The starting design was a 65-residue minibinder that laid its first helix across a bacterial YhcH/YjgK/YiaL family protein, with its second helix lending an additional contact.

Target sequence: MIFGNLNALGDTLPWLPAPLKRAVEHLAKTDLAALPAEKYALDGDDIFVMVSDTTTKPFAETRPEIHRNYIDIQVLVHGRERIGVAVDTGRNTVSEDTLAEKDLLFYTAAEGETMLEMTPGSFAVLFPSEAHRPGVAVEGPEPIRKIIVKVRAALCR

Starting binder sequence: SEEIKKQLARLRFRLSFVKYHLRELRQAGDDSPAVRAKIASLEAEKKALQDAIRYYEALYARENQ

Structure prediction before any mutation:
């Protein structure tokens, strides 16, 4: 994973493959608070954006998930959030498998999970080799605005 | 008025991405027919977006005068 902040991109940008760099720089120049909470197709199915106003949940009400075909770039616009991240070893217990239908599979838990502390402007790039647990409450459930960019993984290979 | 602001935000978000993508494709120097077609499509979209933004900017200005 790559963990950074949209307000401090200079040191992060050289490490990003071109499609990810394009998406991150584009978001950094956008008034994300003003953008309607909708889905935006930026480049067909290859790059799209979901702007979401939602509420964080206690850790016990969240599950780690994986995607195989897309890279996630998750951005916190306002509020507080924790995102769990782990290397996907293939040894975790599957809770729900919708990879074929939705590019989404849930585990019951993930070994070696590390919690990212997301603050406004924080972003995390999450690869198909990783499991992630989004939307975890810092203290208790609270409203957040977050942005999820989906970039087709094949564009970065 | 609030709907005009929302529409401008959507259009500006899309335009910014189209401009960035065009710059990237032109700098890559790929002269294949597929890339030429992609550039032509993005140029057409850029023009349409700029026209739409001008329309909504004028509408917003009239509403506030």

All structures and outcomes here were predictions, with no affinity measurements behind them.

Early in the first helix, binder K6 and R10 rested against target P36. Binder F13 sat among target H26, L27, T30, L35, Y40, L42 and V49, a largely nonpolar patch. Farther along, binder F17, Y20, H21 and E24 gathered around target R22.

## Round 1: K38R

The calculation was indifferent to K38R, in the second helix. Arginine kept lysine's salt bridge to target D43, suggesting that either positive side chain served, although binder H21 lost touch with target R22. The starting design remained the running best.

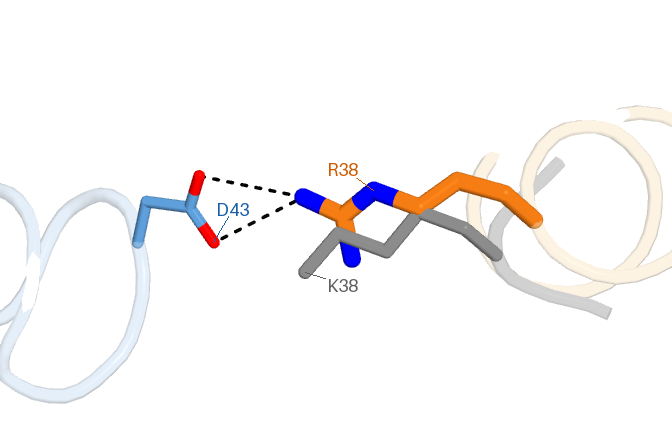
K38R is shown beside target D43, with the old side chain gray, the new one orange and the target blue. Throughout, dashed lines are the polar contacts of just the one model drawn; the description keeps to bonds found in a majority of the models.

## Round 2: S16H and E24V

Together, S16H and E24V were disfavored and were set aside. Binder S16 had hydrogen-bonded to target H26, which histidine only grazed. Valine lay against target R22 but could not replace glutamate's salt bridge. Either lost polar contact could have been responsible.

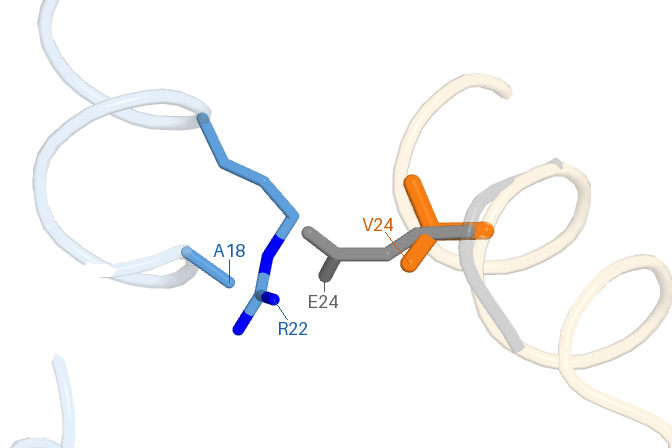
E24V is shown with target A18 and R22.

## Round 3: Y20I

Y20I was strongly favored by the calculation and became the running best. Isoleucine gave up tyrosine's hydrogen bond to target E25, still packed against R22 and E25, and also reached H26. Elsewhere, binder R23 gained a salt bridge to target E25, while binder F13 lost contact with target L27, and hydrogen bonds disappeared from binder R14 to the target A41 backbone and from binder S16 to target H26. A compact, branched side chain may have fitted the target helix well enough to outweigh those losses.

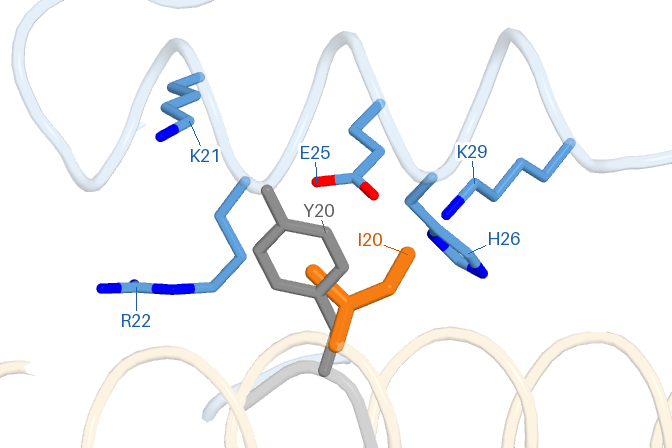
Y20I is shown among target K21, R22, E25, H26 and K29.

## Round 4: F17Y

F17Y was favored and joined I20 in the running best. The ring still lay against target R22, H26 and L42, and the backbone hydrogen bond to H26 persisted. Contact with target D43 was lost, but a hydrogen bond to R22 appeared, plausibly the benefit of adding a hydroxyl near a charged group.

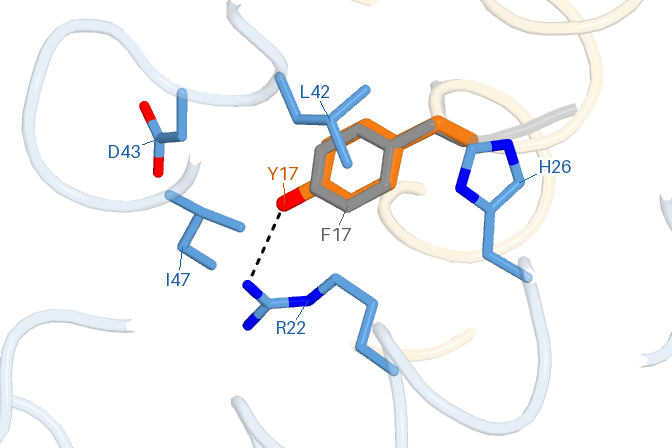
F17Y is shown with target R22, H26, L42, D43 and I47.

## Round 5: E24Q

E24Q was heavily disfavored, so glutamate stayed. Binder E24 had formed a salt bridge with target R22, whereas the variant could not be placed reliably on the target. Glutamine has nearly the same shape but is neutral, which pointed to the negative charge as the important feature.

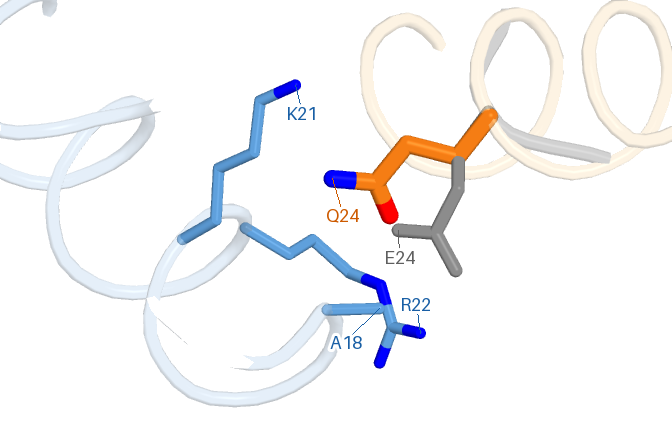
E24Q is overlaid on the earlier design's pose, near target A18, K21 and R22.

## Round 6: S16T and H21Y

The pairing of S16T and H21Y was favored, and both were carried forward. Threonine packed against target H26, where serine had only brushed H26, K29 and T30. Tyrosine kept histidine's contact with target R22, and binder Y17 lost its backbone hydrogen bond to target H26. The extra methyl group or the larger ring beside arginine might have helped, but neither edit was tested alone.

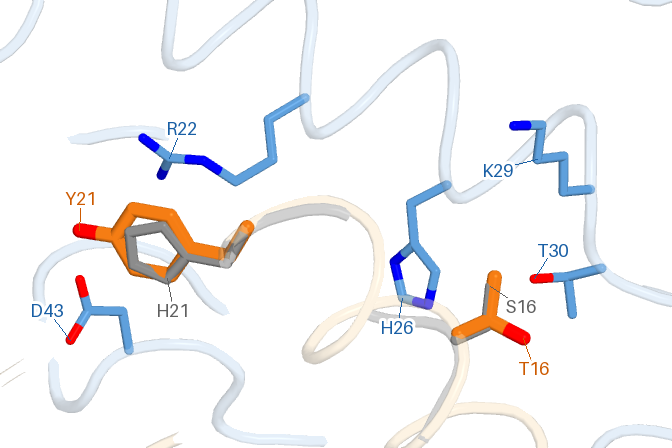
S16T and H21Y are shown with target R22, H26, K29, T30 and D43.

## Round 7: R23M

R23M was neither favored nor disfavored, and the running best stood. Arginine had paired with target E25 while lying near the positive target K29; methionine made no consistent contact. Removing an attraction and a repulsion together may have roughly cancelled out.

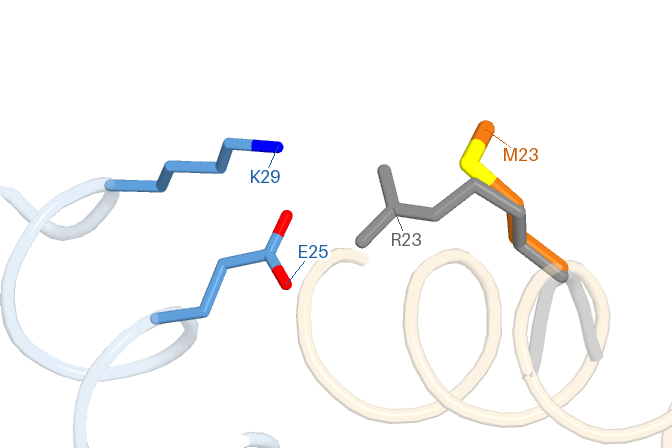
R23M is shown beside target E25 and K29.

## Round 8: K6I and E24S

With K6I and E24S, the design was strongly disfavored, and neither edit was kept. Binder K6 had touched target P36 and binder E24 had paired with target R22, but the variant had no dependable placement. By analogy with E24Q, the missing charge was the likelier cause, though K6I could have contributed.

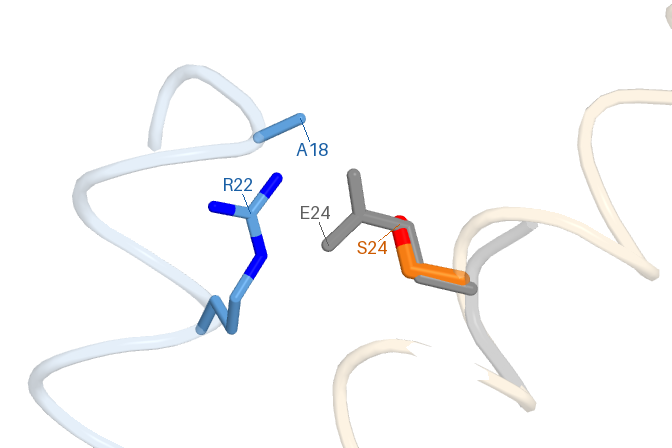
E24S is superimposed on the earlier design's pose, with target A18 and R22.

## Round 9: E24L

E24L was disfavored by a wide margin and dropped. Leucine could offer target R22 a nonpolar surface but no salt bridge, and the calculation settled on no convincing arrangement. This second single edit strengthened the case for an acidic side chain here.

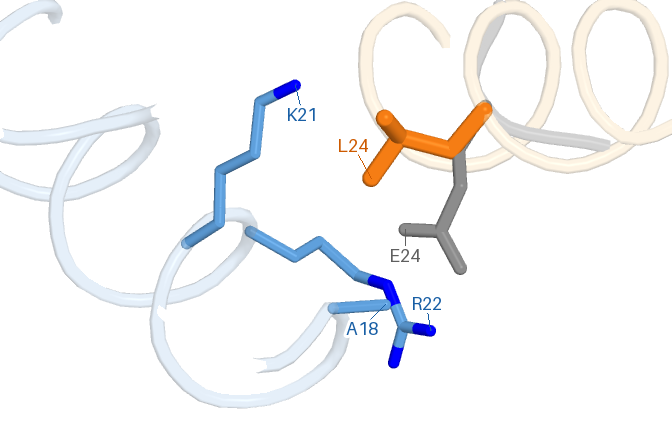
E24L is laid onto the earlier design's pose, beside target A18, K21 and R22.

## Round 10: R10K

R10K made little difference to the calculation and was not adopted. Lysine reproduced both the packing against target P36 and Y40 and the salt bridge to target E38. A long, positive side chain appeared sufficient.

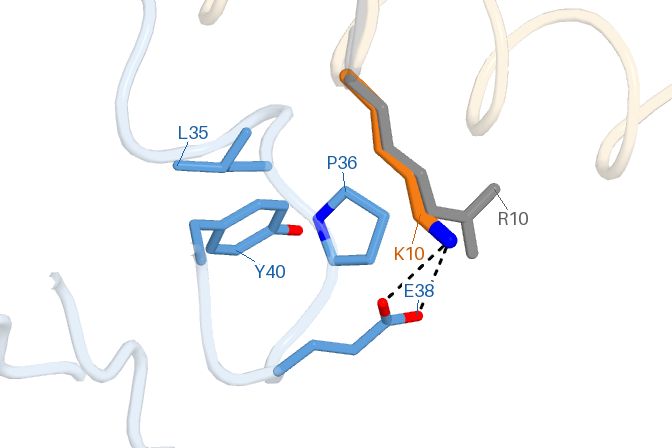
R10K is shown with target L35, P36, E38 and Y40.

## Round 11: R10Y and I20Q

Combining R10Y with I20Q was sharply disfavored, leaving the running best unchanged. Tyrosine touched target Y40 but lost P36 and the salt bridge to E38. Glutamine retained target R22 and H26 and hydrogen-bonded to the R22 backbone, but no longer packed against E25. Binder R23 also lost its bridge to target E25, while binder F13 gained contact with target L42. The new contacts apparently fell short of replacing the old, though the cost could not be assigned to either edit.

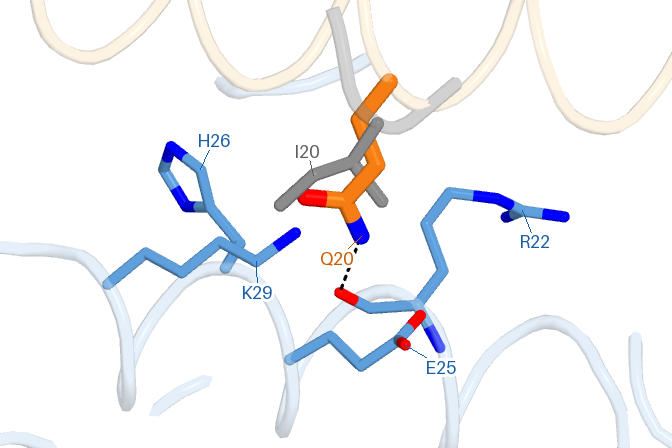
I20Q is shown among target R22, E25, H26 and K29.

## Round 12: K6F

K6F came out about level with the running best, which kept lysine. Both side chains rested on target P36, suggesting that this contact needed some hydrocarbon surface but no particular charge.

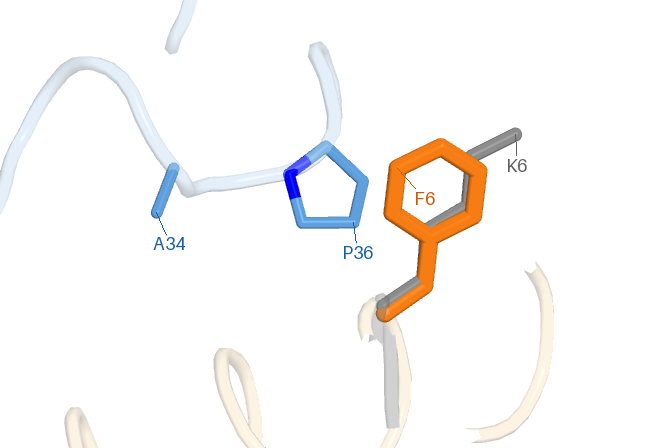
K6F is shown near target A34 and P36.

## Round 13: Y17A

Y17A was disfavored by the calculation, and tyrosine was retained. Alanine still touched target H26 but lost the hydrogen bond to R22 and the packing against R22 and L42. New packing between binder E24 and target R22 seemingly did not make up for the missing side chain.

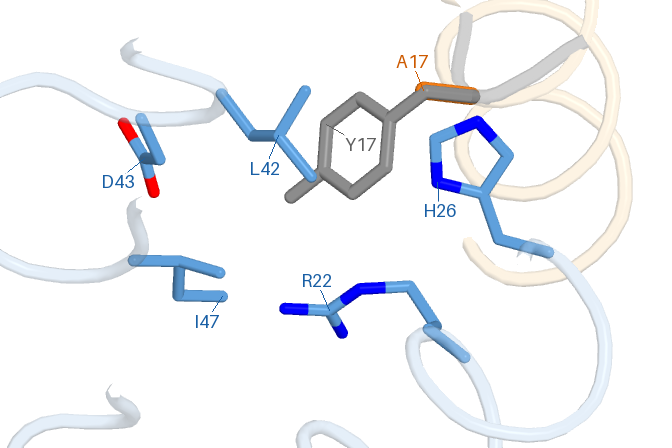
Y17A is shown with target R22, H26, L42, D43 and I47.

## Round 14: F13Y and E24F

The variant carrying F13Y and E24F was strongly disfavored and discarded. Binder F13 had occupied the nonpolar patch and E24 had bridged to target R22, but the new pose was too uncertain to read. Since removing E24 alone had been enough for similar setbacks, the round said little about tyrosine at position 13.

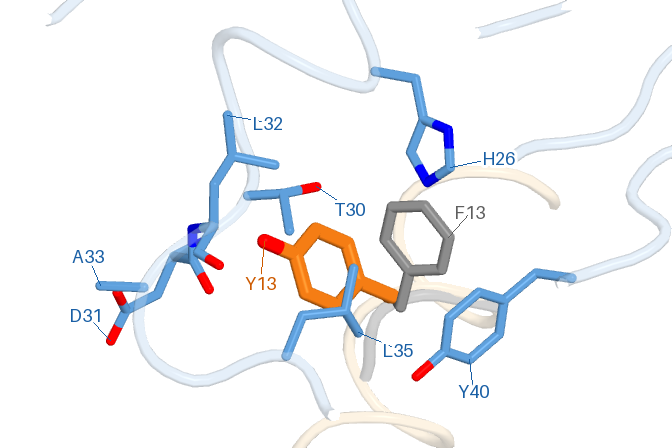
F13Y is overlaid on the earlier design's pose, among target H26, T30, D31, L32, A33, L35 and Y40.

## Round 15: I20L and R23D

For I20L with R23D, the calculation showed no clear preference, and the running best held. Leucine kept target E25 and H26 but lost R22. Aspartate made no stable contact, giving up arginine's bridge to target E25 along with its proximity to K29. Position 20 thus seemed to accept another aliphatic residue, and position 23 again looked tolerant.

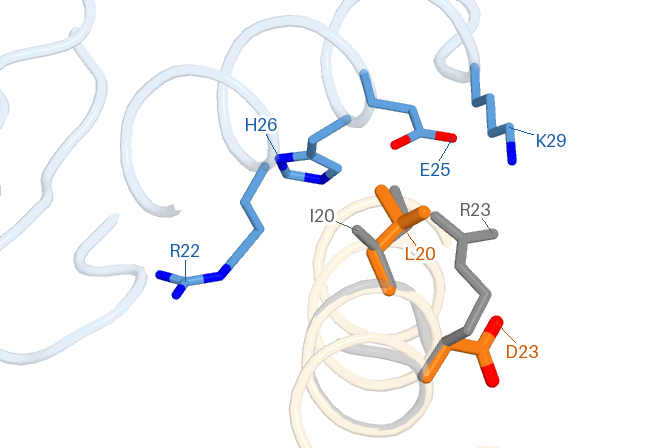
I20L and R23D are shown with target R22, E25, H26 and K29.

## Round 16: A9L

A9L was essentially neutral and was not carried forward. Leucine added target P36 to alanine's contact with A34, but binder R10 lost its own contact with that proline. One contact may simply have replaced the other.

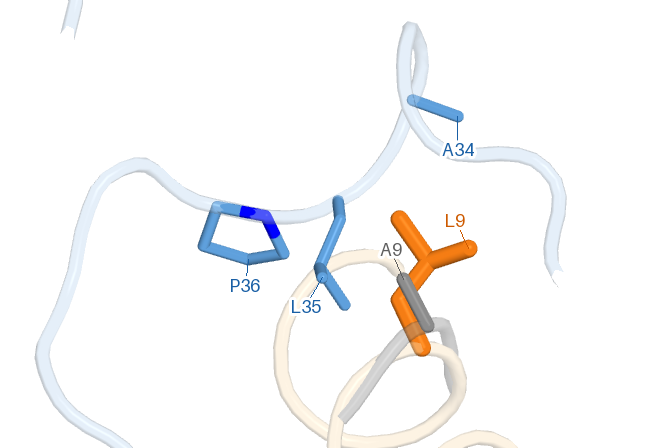
A9L is shown beside target A34, L35 and P36.

## Round 17: F13L and R14K

Made together, F13L and R14K were disfavored, so both were left out. Leucine kept most of phenylalanine's contacts but exchanged target V49 for L42. Lysine lay against target L42 without arginine's hydrogen bond to its backbone. Target P36 shifted from binder R10 to binder A9, and binder Y17 gained packing and a hydrogen bond with target D43. Poorer filling of the patch or the lost backbone bond could have explained the result; the pair did not separate them.

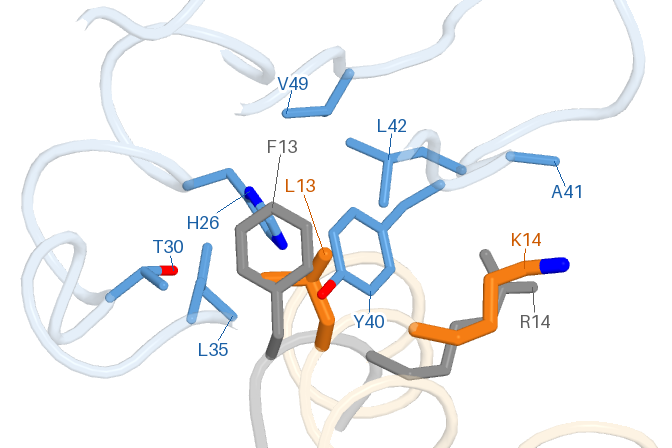
F13L and R14K are shown with target H26, T30, L35, Y40, A41, L42 and V49.

## Round 18: A9S

A9S left the calculation's verdict about the same, and alanine stayed. Serine replaced packing against target A34 with a hydrogen bond to its backbone, perhaps gaining only enough to repay the cost of taking a hydroxyl out of water.

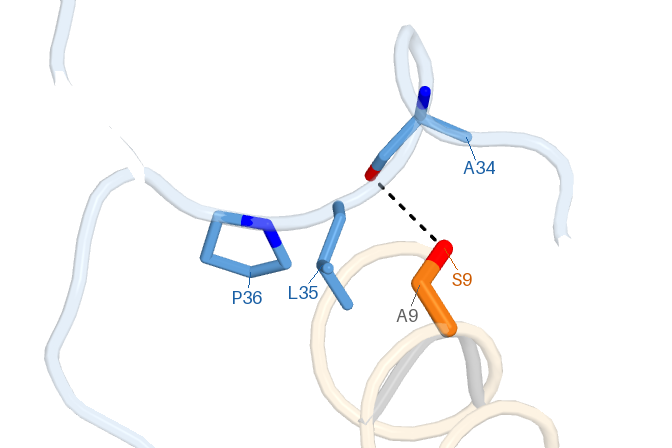
A9S is shown near target A34, L35 and P36.

## The overall best and what the target preferred

The best design overall: SEEIKKQLARLRFRLTYVKIYLRELRQAGDDSPAVRAKIASLEAEKKALQDAIRYYEALYARENQ

It carried S16T, F17Y, Y20I and H21Y, was strongly favored over the start, and had a confidently predicted interface.

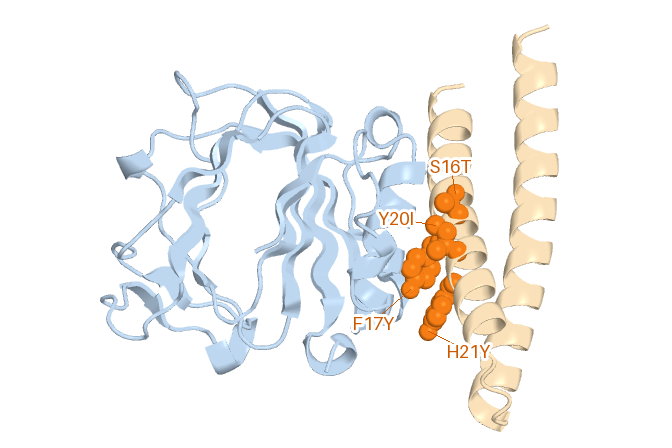
The whole final complex is shown with the target pale blue, the binder pale orange and the side chains that differ from the start as orange spheres.

The predictions favored a helix that surrounded target R22 and packed along target H26. The clearest requirement was glutamate at binder position 24, paired with target R22: every variant lacking it was disfavored. Binder position 20 did best with a branched aliphatic side chain, and position 17 with tyrosine, which both packed and hydrogen-bonded. Binder T16 and Y21 were favored as a pair.

Toward the other end of the helix, the predictions supported keeping binder F13 in the nonpolar patch, R14 on the backbone of target L42, and arginine or lysine at position 10 facing target E38, although the evidence against other choices came from paired edits. Either positive residue also served at binder position 38, opposite target D43. Binder positions 6, 9 and 23 tolerated changes without gaining from them. The changes to avoid, for predicted binding, were removing the charge at 24, cutting back the ring at 17, returning to tyrosine at 20, and the combinations R10Y with I20Q and F13L with R14K.